Antibody replacements against an XRE-family transcriptional regulator

A lysine on a helix lies at the centre of this site, within reach of both chains of the antibody. It belongs to a transcriptional regulator of the XRE family from Cyanophyceae, a family whose members typically bind DNA through a helix-turn-helix. Nothing here was tested at the bench: the structures, and every effect on binding, are a model's predictions.

Target sequence: MFLTATRMDMKELREKAGLSAEEAAFKLGVAHSTIRNWESGKTEPSLGVTKISELLRLYQCTFEQLEEAVRETRTKIH
Starting antibody, heavy chain then light chain: VH: QVQLVQSGAEVKKPGASVKVSCKASGYIFEDDRFTWVRQAPGQGLEWMGWIWNFFGLINYAQRLQGRVTMTTDTSTSTAYMELRSLRSDDTAVYYCARITPIPGGGLYYYFDPWGQGTLVTVSS VL: DIQMTQSPSSLSASVGDRVTITCRASQSVSHFLNWYQQKPGKAPKLLISAVSYLHSGVPSRFSGSGSGTDFTLTISSLQPDDFATYYCQQVHGKVYTFGQGTKLEIK

Co-folded model of the target and the binder:
């Protein structure tokens, strides 16, 4: 697969999926603050395998794209 | 072998509503987003919105917000688009399509397959 | 919303010609850019996704390039089957938009 790295951060992944932070939190069964902490780089997703699978489906991304987004969020000056 | 088959052509008067159906065959209705695109005579393609069947999520084009409703019926594998308060400039062919990711590509989507289109004519 | 502008709006060309169609986005869409072909009375047909990913069954004379805001579709040697209208489409955000189309006619 020749696909280029997206260079998207965690917030951009959620927004590309068409989700508000509130919708993402609801569908994943996590607190609103958990979504915000992921997107600010304060924490990263630290979930069991089945919950990670749900996150990938909801954000419609690959694990590699999620990992890239975590890294992108941490390296951005925000 | 996924196919999308749409309901037949409709003629409507201004102020009426139209509901177009799009039946999926050849697979189970799961993890798919469906989208609607219209095309006025001699004009280009206009994206109308999408519905994310599995999650029950919807996103409408801003120009159509408040006039369009998209729904699905999982038991019949059918997507619906209803456009209300019709005007003459709503005369168009209305297409449904599946929003499909490149295999293993995640965020890289495209529209395939497409339905055959449904002509909606709005005239007094 | 991200506006997509195609150039030219129409062109005439002969079989065997090299044809280039451009698409410009009002802001960066990264590599989230698709190309479709549409013939009269038919639904659009996917040609290329992710700027340059050629889909199965699409002839190799079609190619795509670009990134960010500027993209091209190239037909290396035009065939009779290629006379159609071509649309670019961005899928960068949650709102998807098409270019206005480029009509390719026989000269």
């Amino acid at each position: 697969m020749f696909l280029t790295a997206t260079r998207m951060d965690m917030k951009e992944l959620r927004e590309k999926a068409g989700l508000s932070a509130e919708e993402a939190a609801f569908k994943l069964g996590v607190a609103h603050s958990t979504i915000r902490n992921w997107e600010s780089g304060k924490t990263e997703p630290s979930l069991g395998v089945t919950k990670i699978s749900e996150l990938l489906r909801l954000y419609q991304c690959t694990f590699e794209q999620l990992e890239e987004a975590v890294r992108e969020t941490r390296t951005k000056i925000h | 072998q996924v196919q999308l088959v749409q309901s037949g052509a409709e003629v409507k008067k201004p102020g009426a509503s139209v509901k177009v159906s799009c039946k999926a065959s050849g697979y189970i209705f799961e993890d798919d987003r469906f989208t609607w695109v219209r095309q006025a005579p001699g004009q280009g393609l206009e994206w109308m919105g999408w519905i994310w069947n599995f999650f029950g999520l919807i996103n409408y084009a801003q120009r159509l917000q408040g006039r369009v409703t998209m729904t699905t019926d999982t038991s019949t594998s059918t997507a619906y688009m209803e456009l209300r308060s019709l005007r003459s400039d709503d005369t168009a062919v209305y297409y449904c399509a599946r929003i499909t990711p490149i295999p293993g590509g995640g965020l890289y989507y495209y529209f395939d397959p497409w339905g055959q289109g449904t002509l909606v004519t709005v005239s007094s | 919303d991200i506006q997509m502008t195609q150039s030219p709006s129409s062109l005439s060309a002969s079989v065997g010609d090299r044809v280039t169609i451009t698409c410009r986005a009002s802001q960066s869409v990264s590599h989230f850019l698709n190309w479709y072909q549409q013939k009269p009375g038919k639904a659009p047909k996917l040609l290329i996704s992710a700027v340059s990913y050629l889909h199965s069954g699409v002839p190799s004379r079609f190619s795509g390039s670009g990134s960010g805001t500027d993209f091209t579709l190239t037909i290396s040697s035009l065939q009779p089957d290629d006379f159609a209208t071509y649309y670019c489409q961005q899928v960068h955000g949650k709102v998807y938009t098409f270019g206005q189309g480029t009509k390719l006619e026989i000269k």

Residues are numbered sequentially along each chain, not by an antibody scheme. The lysine is K16. In the starting model, the light-chain V91 and H92 backbones hydrogen-bonded to it, while heavy-chain L107 and Y109 and light-chain F32 lay against it. Nearby, heavy-chain D31 formed a salt bridge with the target's R57, and heavy-chain Y108 covered L3 and T6. This antibody was the first baseline; a variant replaced it only when predicted to bind better.

1. Introduced into the baseline, heavy-chain G to N at position 105 with light-chain K to R at position 94 was predicted to produce a large loss in binding to the target. G105, in CDR-H3, had offered its backbone to the target's Q65 as a hydrogen-bond partner; K94, in CDR-L3, had only grazed E15, K16 and G18. The model could no longer place the variant reliably. K to R keeps the positive charge, and the contacts do not show which replacement did the harm. The baseline stood.

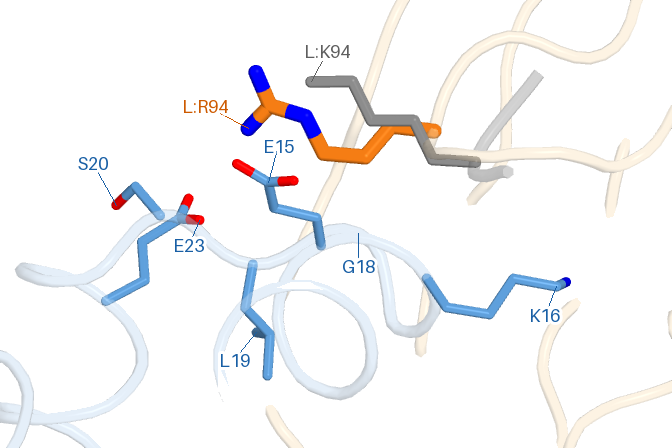
Close-up of light-chain K to R at position 94, with the old side chain in gray, the new one in orange and target residues E15, K16, G18, L19, S20 and E23 in blue. The close-ups each come from a single predicted structure, whose polar contacts are dashed; the discussion ignores those that don't recur across predictions.

2. In terms of binding the target, heavy-chain Y to N at position 108 with light-chain G to E at position 93 presumably made the binder far inferior to the baseline. Y108, in CDR-H3, had lain against the target's L3 and T6, its side chain hydrogen-bonding to the backbone of T4. G93, in CDR-L3, had only brushed K16. No trustworthy arrangement emerged for the variant. Asparagine has no aromatic ring, so L3 and T6 were probably left poorly covered, although the pair was not separated. The baseline was kept.

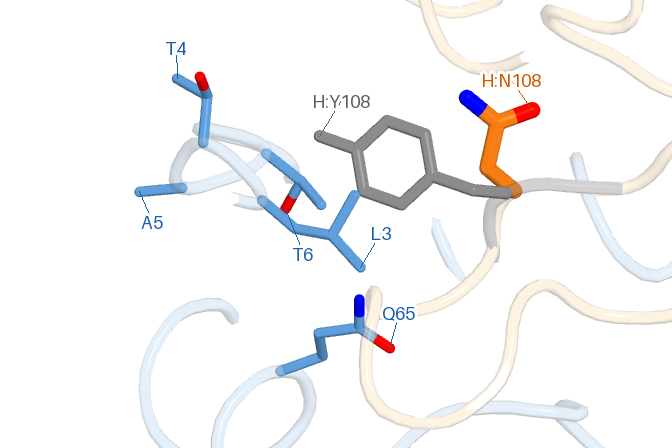
Close-up of heavy-chain Y to N at position 108, the variant laid onto the earlier design's pose, with target residues L3, T4, A5, T6 and Q65.

3. Under heavy-chain F to Y at position 54 with light-chain H to W at position 92, the predicted affinity of this binder moved clearly upward. In CDR-H2, F54 had rested on the target's R57; Y54 still did so, but also reached the target's E54 and hydrogen-bonded to both residues. In CDR-L3, H92 had used its backbone to bond K16, whereas W92 spread over M8 and K16. Heavy-chain W52 gained R57, while L57 lost L19, I102 lost M1 and Y109 lost K16. Tyrosine's added polar group probably suited the charged E54 and R57, but the gain belongs to the pair. Both replacements entered the baseline.

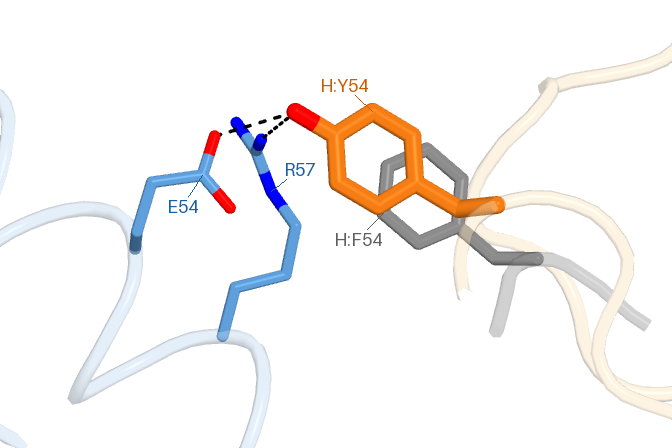
Close-up of heavy-chain F to Y at position 54, with target residues E54 and R57.

4. Introduced into the baseline, heavy-chain G to P at position 106 with light-chain K to R at position 94 was predicted to produce a large loss in binding to the target. G106, in CDR-H3, had touched Q60, C61, T62 and Q65 only lightly, and K94 had rested on G18. The variant's position on the target became uncertain. Proline adds bulk where glycine had no side chain, which may have been too much here. Neither change was adopted.

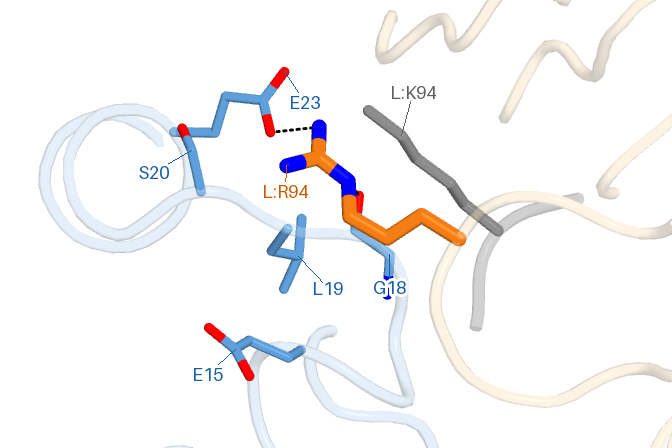
Close-up of light-chain K to R at position 94, with target residues E15, G18, L19, S20 and E23.

5. In terms of binding the target, heavy-chain G to Y at position 106 with light-chain F to W at position 32 presumably made the binder far inferior to the baseline. G106 had made the same light contacts as before, and F32, in CDR-L1, had lain against M8 and K16. The predicted complex lost its definition. Both new side chains are larger, and a tight fit at 106 would again be consistent with the result, but F32W cannot be excluded as the cause. The baseline stayed.

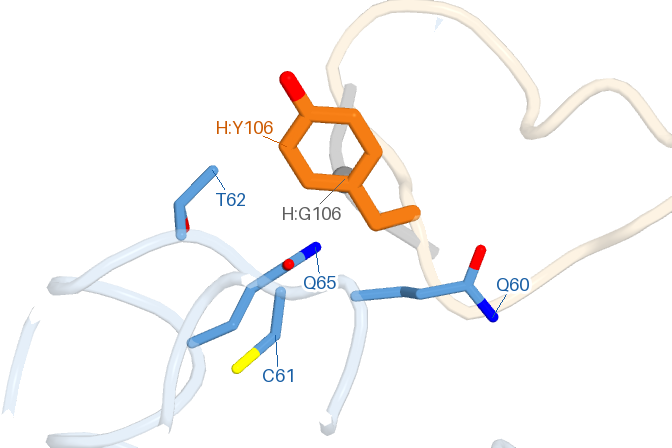
Close-up of heavy-chain G to Y at position 106, with target residues Q60, C61, T62 and Q65.

6. Under heavy-chain F to R at position 55 with light-chain G to Q at position 93, the predicted affinity of this binder moved sharply downward. F55, in CDR-H2, had covered K27, R57 and L58 and bonded K27 through its backbone; R55 lay against T62 instead. Q93 did gain a side-chain hydrogen bond to the backbone of E15 and contact with K16 and G18. Yet the whole binder shifted, losing the D31 salt bridge to R57, the R33 hydrogen bond to Q60 and W52's contact with R57. A charged side chain was probably a poor substitute for the aromatic one beside L58. The baseline was unchanged.

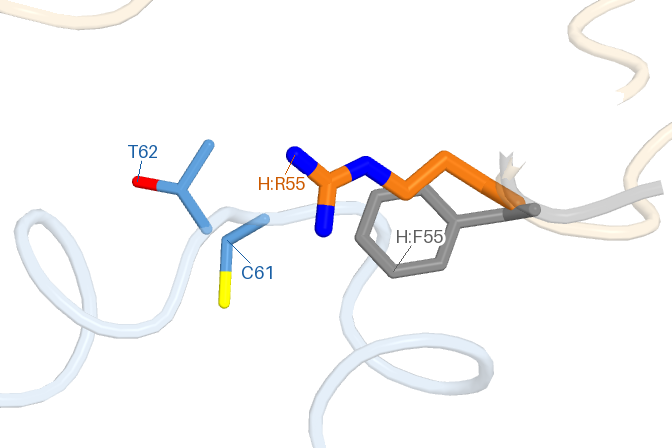
Close-up of heavy-chain F to R at position 55, the old binder laid onto the new pose, with target residues C61 and T62.

7. Introduced into the baseline, heavy-chain G to S at position 104 with G to Y at position 105 was predicted to produce essentially no net change in binding to the target. Residue 104, in CDR-H3, touched T62 only slightly before and after. Y105 lost the backbone hydrogen bond to Q65 and found no lasting contact of its own. The neighboring G106 backbone bonded Q65 instead, and Y108 gained a hydrogen bond to T6, which may have balanced the account. The pair was not carried forward.

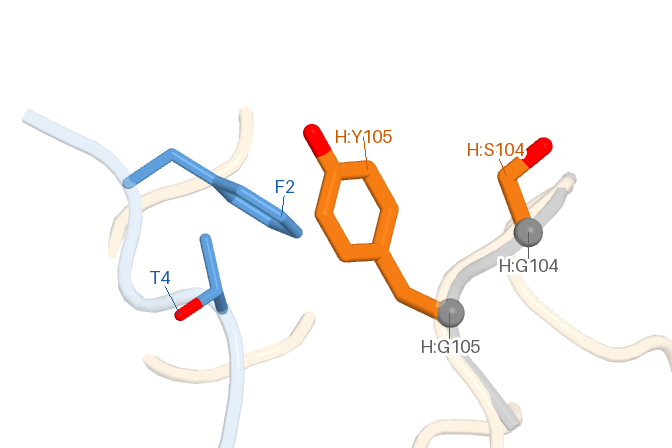
Close-up of heavy-chain G to Y at position 105 and G to S at position 104, with target residues F2 and T4.

8. In terms of binding the target, heavy-chain Y to W at position 54, L to S at position 107 and Y to H at position 109 presumably made the binder far inferior to the baseline. Y54 had hydrogen-bonded to the target's E54 and R57. L107, in CDR-H3, had lain against L13, K16, C61 and Q65, with backbone bonds to K16 and Q60. Y109 had hydrogen-bonded to K16 and rested on Q60. None of this could be modelled with confidence afterward. Small, polar serine probably covers L13 less well than leucine, though the three changes were not separated. The baseline held.

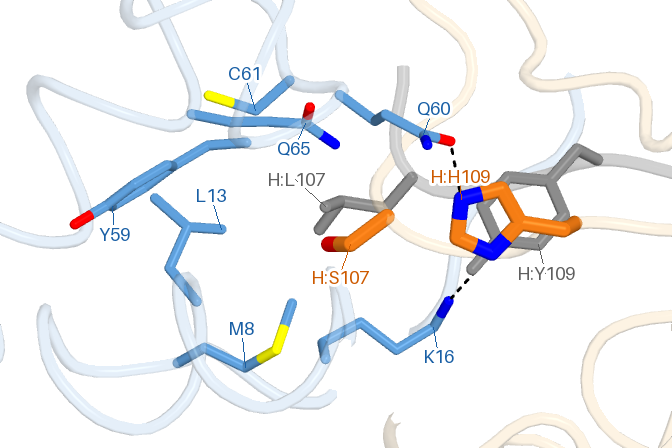
Close-up of heavy-chain L to S at position 107 and Y to H at position 109, with target residues M8, L13, K16, Y59, Q60, C61 and Q65.

9. Under heavy-chain R to N at position 33, Y to W at position 54 and L to K at position 107, the predicted affinity of this binder moved sharply downward. R33, in CDR-H1, had hydrogen-bonded to Q60; Y54 and L107 had held the contacts just described. The model again failed to settle on a binding arrangement. Lysine, like serine, put a polar group where leucine had met L13, a likely but unproven contributor. All three replacements were dropped.

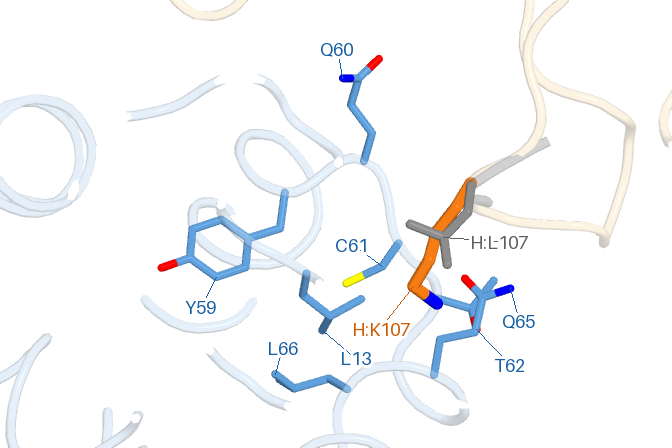
Close-up of heavy-chain L to K at position 107, the variant laid onto the earlier design's pose, with target residues L13, Y59, Q60, C61, T62, Q65 and L66.

10. Introduced into the baseline, heavy-chain D to F at position 31, heavy-chain F to E at position 55 and light-chain W to Y at position 92 was predicted to produce a large loss in binding to the target. D31, in CDR-H1, had formed the salt bridge with R57; F55 had covered K27, R57 and L58; W92 had lain over M8 and K16. Confidence in the variant's placement collapsed. Removing D31's negative charge probably hurt beside R57, but the other changes could have contributed. The baseline stayed.

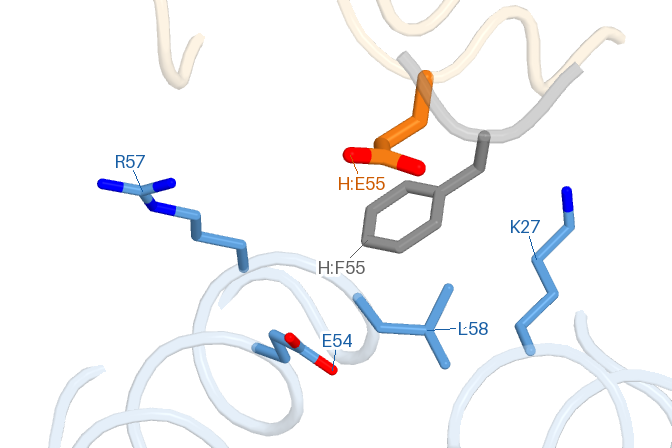
Close-up of heavy-chain F to E at position 55, with target residues K27, E54, R57 and L58.

11. In terms of binding the target, light-chain S to R at position 30, L to H at position 54 and K to R at position 94 presumably made the binder clearly superior to the baseline. S30, in CDR-L1, had held no stable contact; R30 formed a salt bridge with E12 and side-chain hydrogen bonds to the backbone of T6 and R7. H54, in CDR-L2, only grazed M1, and R94 touched E15 and G18 lightly. Elsewhere, heavy-chain R33 met Q60, L57 regained L19 and light-chain H31 rested on T4. The opposite charges of R30 and E12 offer the likeliest reason, though credit is shared. All three joined the baseline, so K94R was tolerated in this setting.

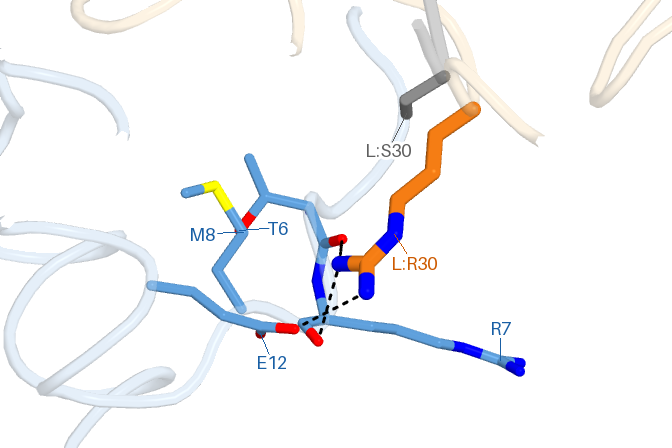
Close-up of light-chain S to R at position 30, with target residues T6, R7, M8 and E12.

12. Under heavy-chain Y to K at position 54 with Y to I at position 108, the predicted affinity of this binder moved sharply downward. Y54 had bonded the target's E54 and R57, and Y108 had covered L3 and T6 while bonding the T4 backbone. No dependable pose remained. Isoleucine is greasy but, like asparagine, lacks tyrosine's ring and polar group, which may be why position 108 fared badly again. The pair was set aside.

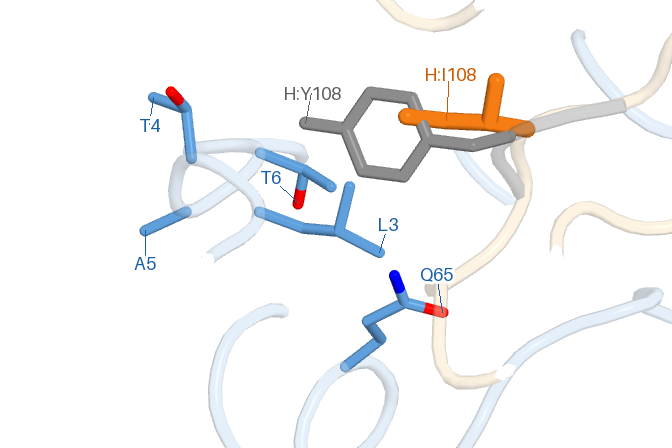
Close-up of heavy-chain Y to I at position 108, the variant laid onto the earlier design's pose, with target residues L3, T4, A5, T6 and Q65.

13. Introduced into the baseline, heavy-chain W to F at position 52 with light-chain V to S at position 95 was predicted to produce a clear gain in binding to the target. W52, in CDR-H2, had rested on R57, L58 and Q60; the smaller F52 kept only Q60. Position 95, in CDR-L3, had no lasting contact either way, and L107 gave up T6. The contacts shrank, so they do not explain the gain. Both replacements entered the baseline.

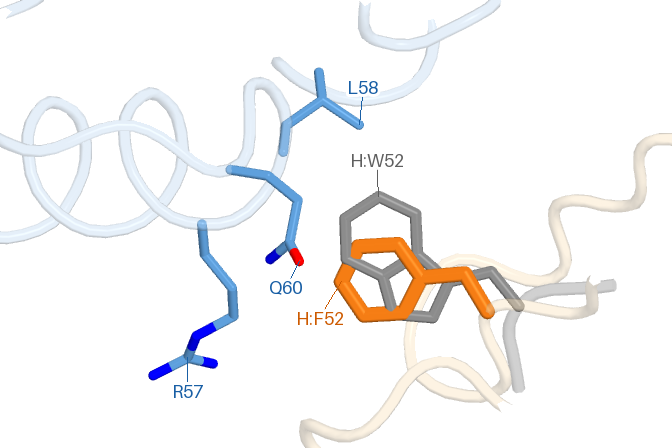
Close-up of heavy-chain W to F at position 52, with target residues R57, L58 and Q60.

14. In terms of binding the target, heavy-chain P to F at position 101 with G to N at position 105 presumably made the binder inferior to the baseline, by a plain margin. F101, in CDR-H3, merely grazed Q60 where P101 had touched nothing steadily, and N105 moved onto F2. G106 took over the backbone bond to Q65, and L107's backbone bond switched from Q65 to K16. Y109 traded its hydrogen bond to K16 for contact with Q60, and I102 left L3. Those last losses may have outweighed the gains. The baseline remained.

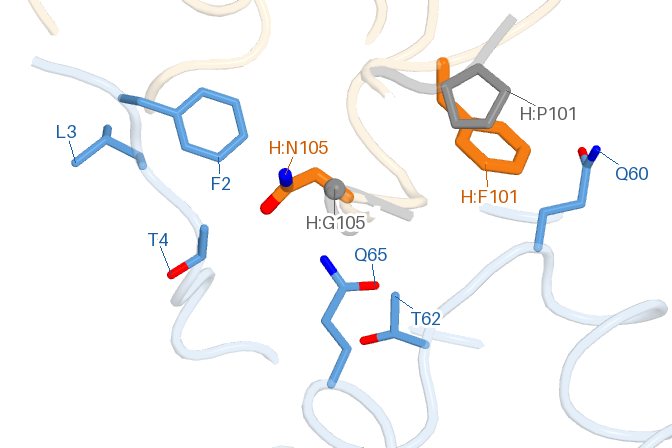
Close-up of heavy-chain G to N at position 105 and P to F at position 101, with target residues F2, L3, T4, Q60, T62 and Q65.

15. Under heavy-chain Y to R at position 54 with L to V at position 57, the predicted affinity of this binder hardly moved. R54 lost the target's E54 and lay against R57, a residue of like charge. V57, in CDR-H2, kept L19 but not K27, and F55 also left K27. In return, W50 reached A17 and Y109 rested on K16, which perhaps offset the repulsion. Neither replacement was kept.

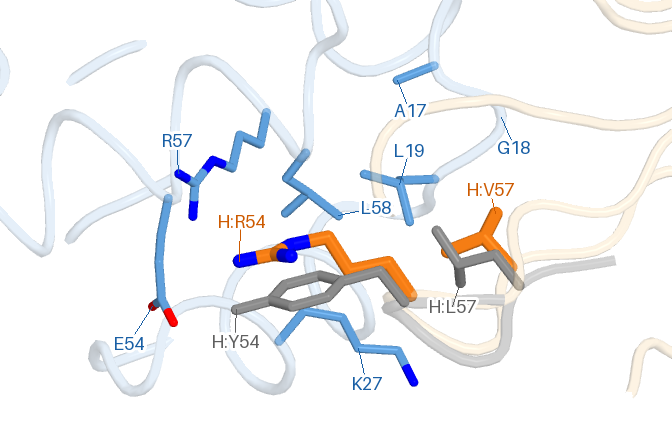
Close-up of heavy-chain Y to R at position 54 and L to V at position 57, with target residues A17, G18, L19, K27, E54, R57 and L58.

16. Introduced into the baseline, heavy-chain G to P at position 106 with light-chain Y to L at position 96 was predicted to produce a large loss in binding to the target. G106 had lightly touched Q60, C61, T62 and Q65, and Y96, in CDR-L3, had only skimmed K16. The modelled interface was no longer reliable. Proline had now failed at 106 beside different partners, again consistent with little room for a side chain. The baseline was left intact.

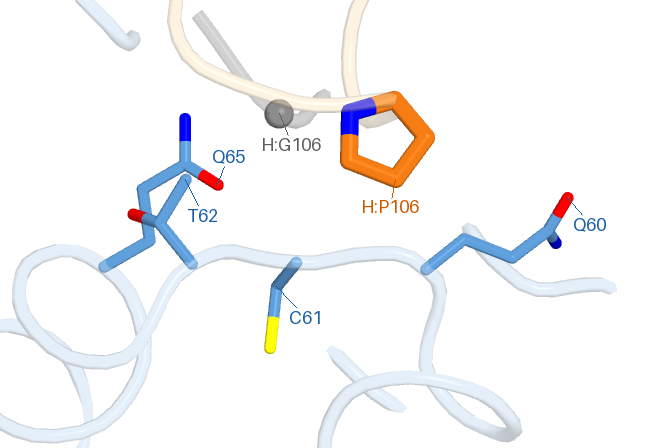
Close-up of heavy-chain G to P at position 106, with target residues Q60, C61, T62 and Q65.

The best design overall was therefore the variant of paragraph 13, predicted to bind far better than the starting antibody. It carried heavy-chain W52F and F54Y, and light-chain S30R, L54H, H92W, K94R and V95S.

Final antibody, heavy chain then light chain: VH: QVQLVQSGAEVKKPGASVKVSCKASGYIFEDDRFTWVRQAPGQGLEWMGWIFNYFGLINYAQRLQGRVTMTTDTSTSTAYMELRSLRSDDTAVYYCARITPIPGGGLYYYFDPWGQGTLVTVSS VL: DIQMTQSPSSLSASVGDRVTITCRASQSVRHFLNWYQQKPGKAPKLLISAVSYHHSGVPSRFSGSGSGTDFTLTISSLQPDDFATYYCQQVWGRSYTFGQGTKLEIK

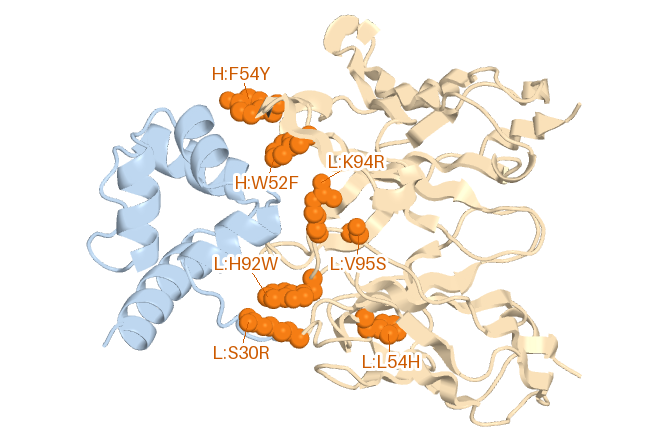
The whole final complex, with the target in pale blue, the binder in pale orange and the side chains that differ from the start as orange spheres.

What this target wants from a binder

The predictions favor a heavy chain that answers the charges of E54 and R57 while covering the greasy surface beside them. At position 54, tyrosine served best; arginine was roughly neutral, and tryptophan and lysine appeared only in failed combinations. D31 supplies a negative charge to R57. Position 55 favors phenylalanine, since both charged substitutes came with large predicted losses.

In CDR-H3, the predictions favor a greasy side chain at 107, against L13 and C61, and tyrosine at 108, over L3 and T6. Glycine is the safest choice at 106, where both proline and tyrosine coincided with failure. Position 105 is less strict: tyrosine was tolerated, whereas asparagine accompanied a loss each time.

On the light chain, a positive side chain at 30 suits E12, and a broad aromatic one at 92 suits M8 and K16. Support for both comes from combined changes, as does the case for phenylalanine at heavy-chain 52, which the contacts leave unexplained. What to avoid, on these predictions, is polar replacement of L107, loss of the ring at 108, charge at heavy-chain 55 and added bulk at 106.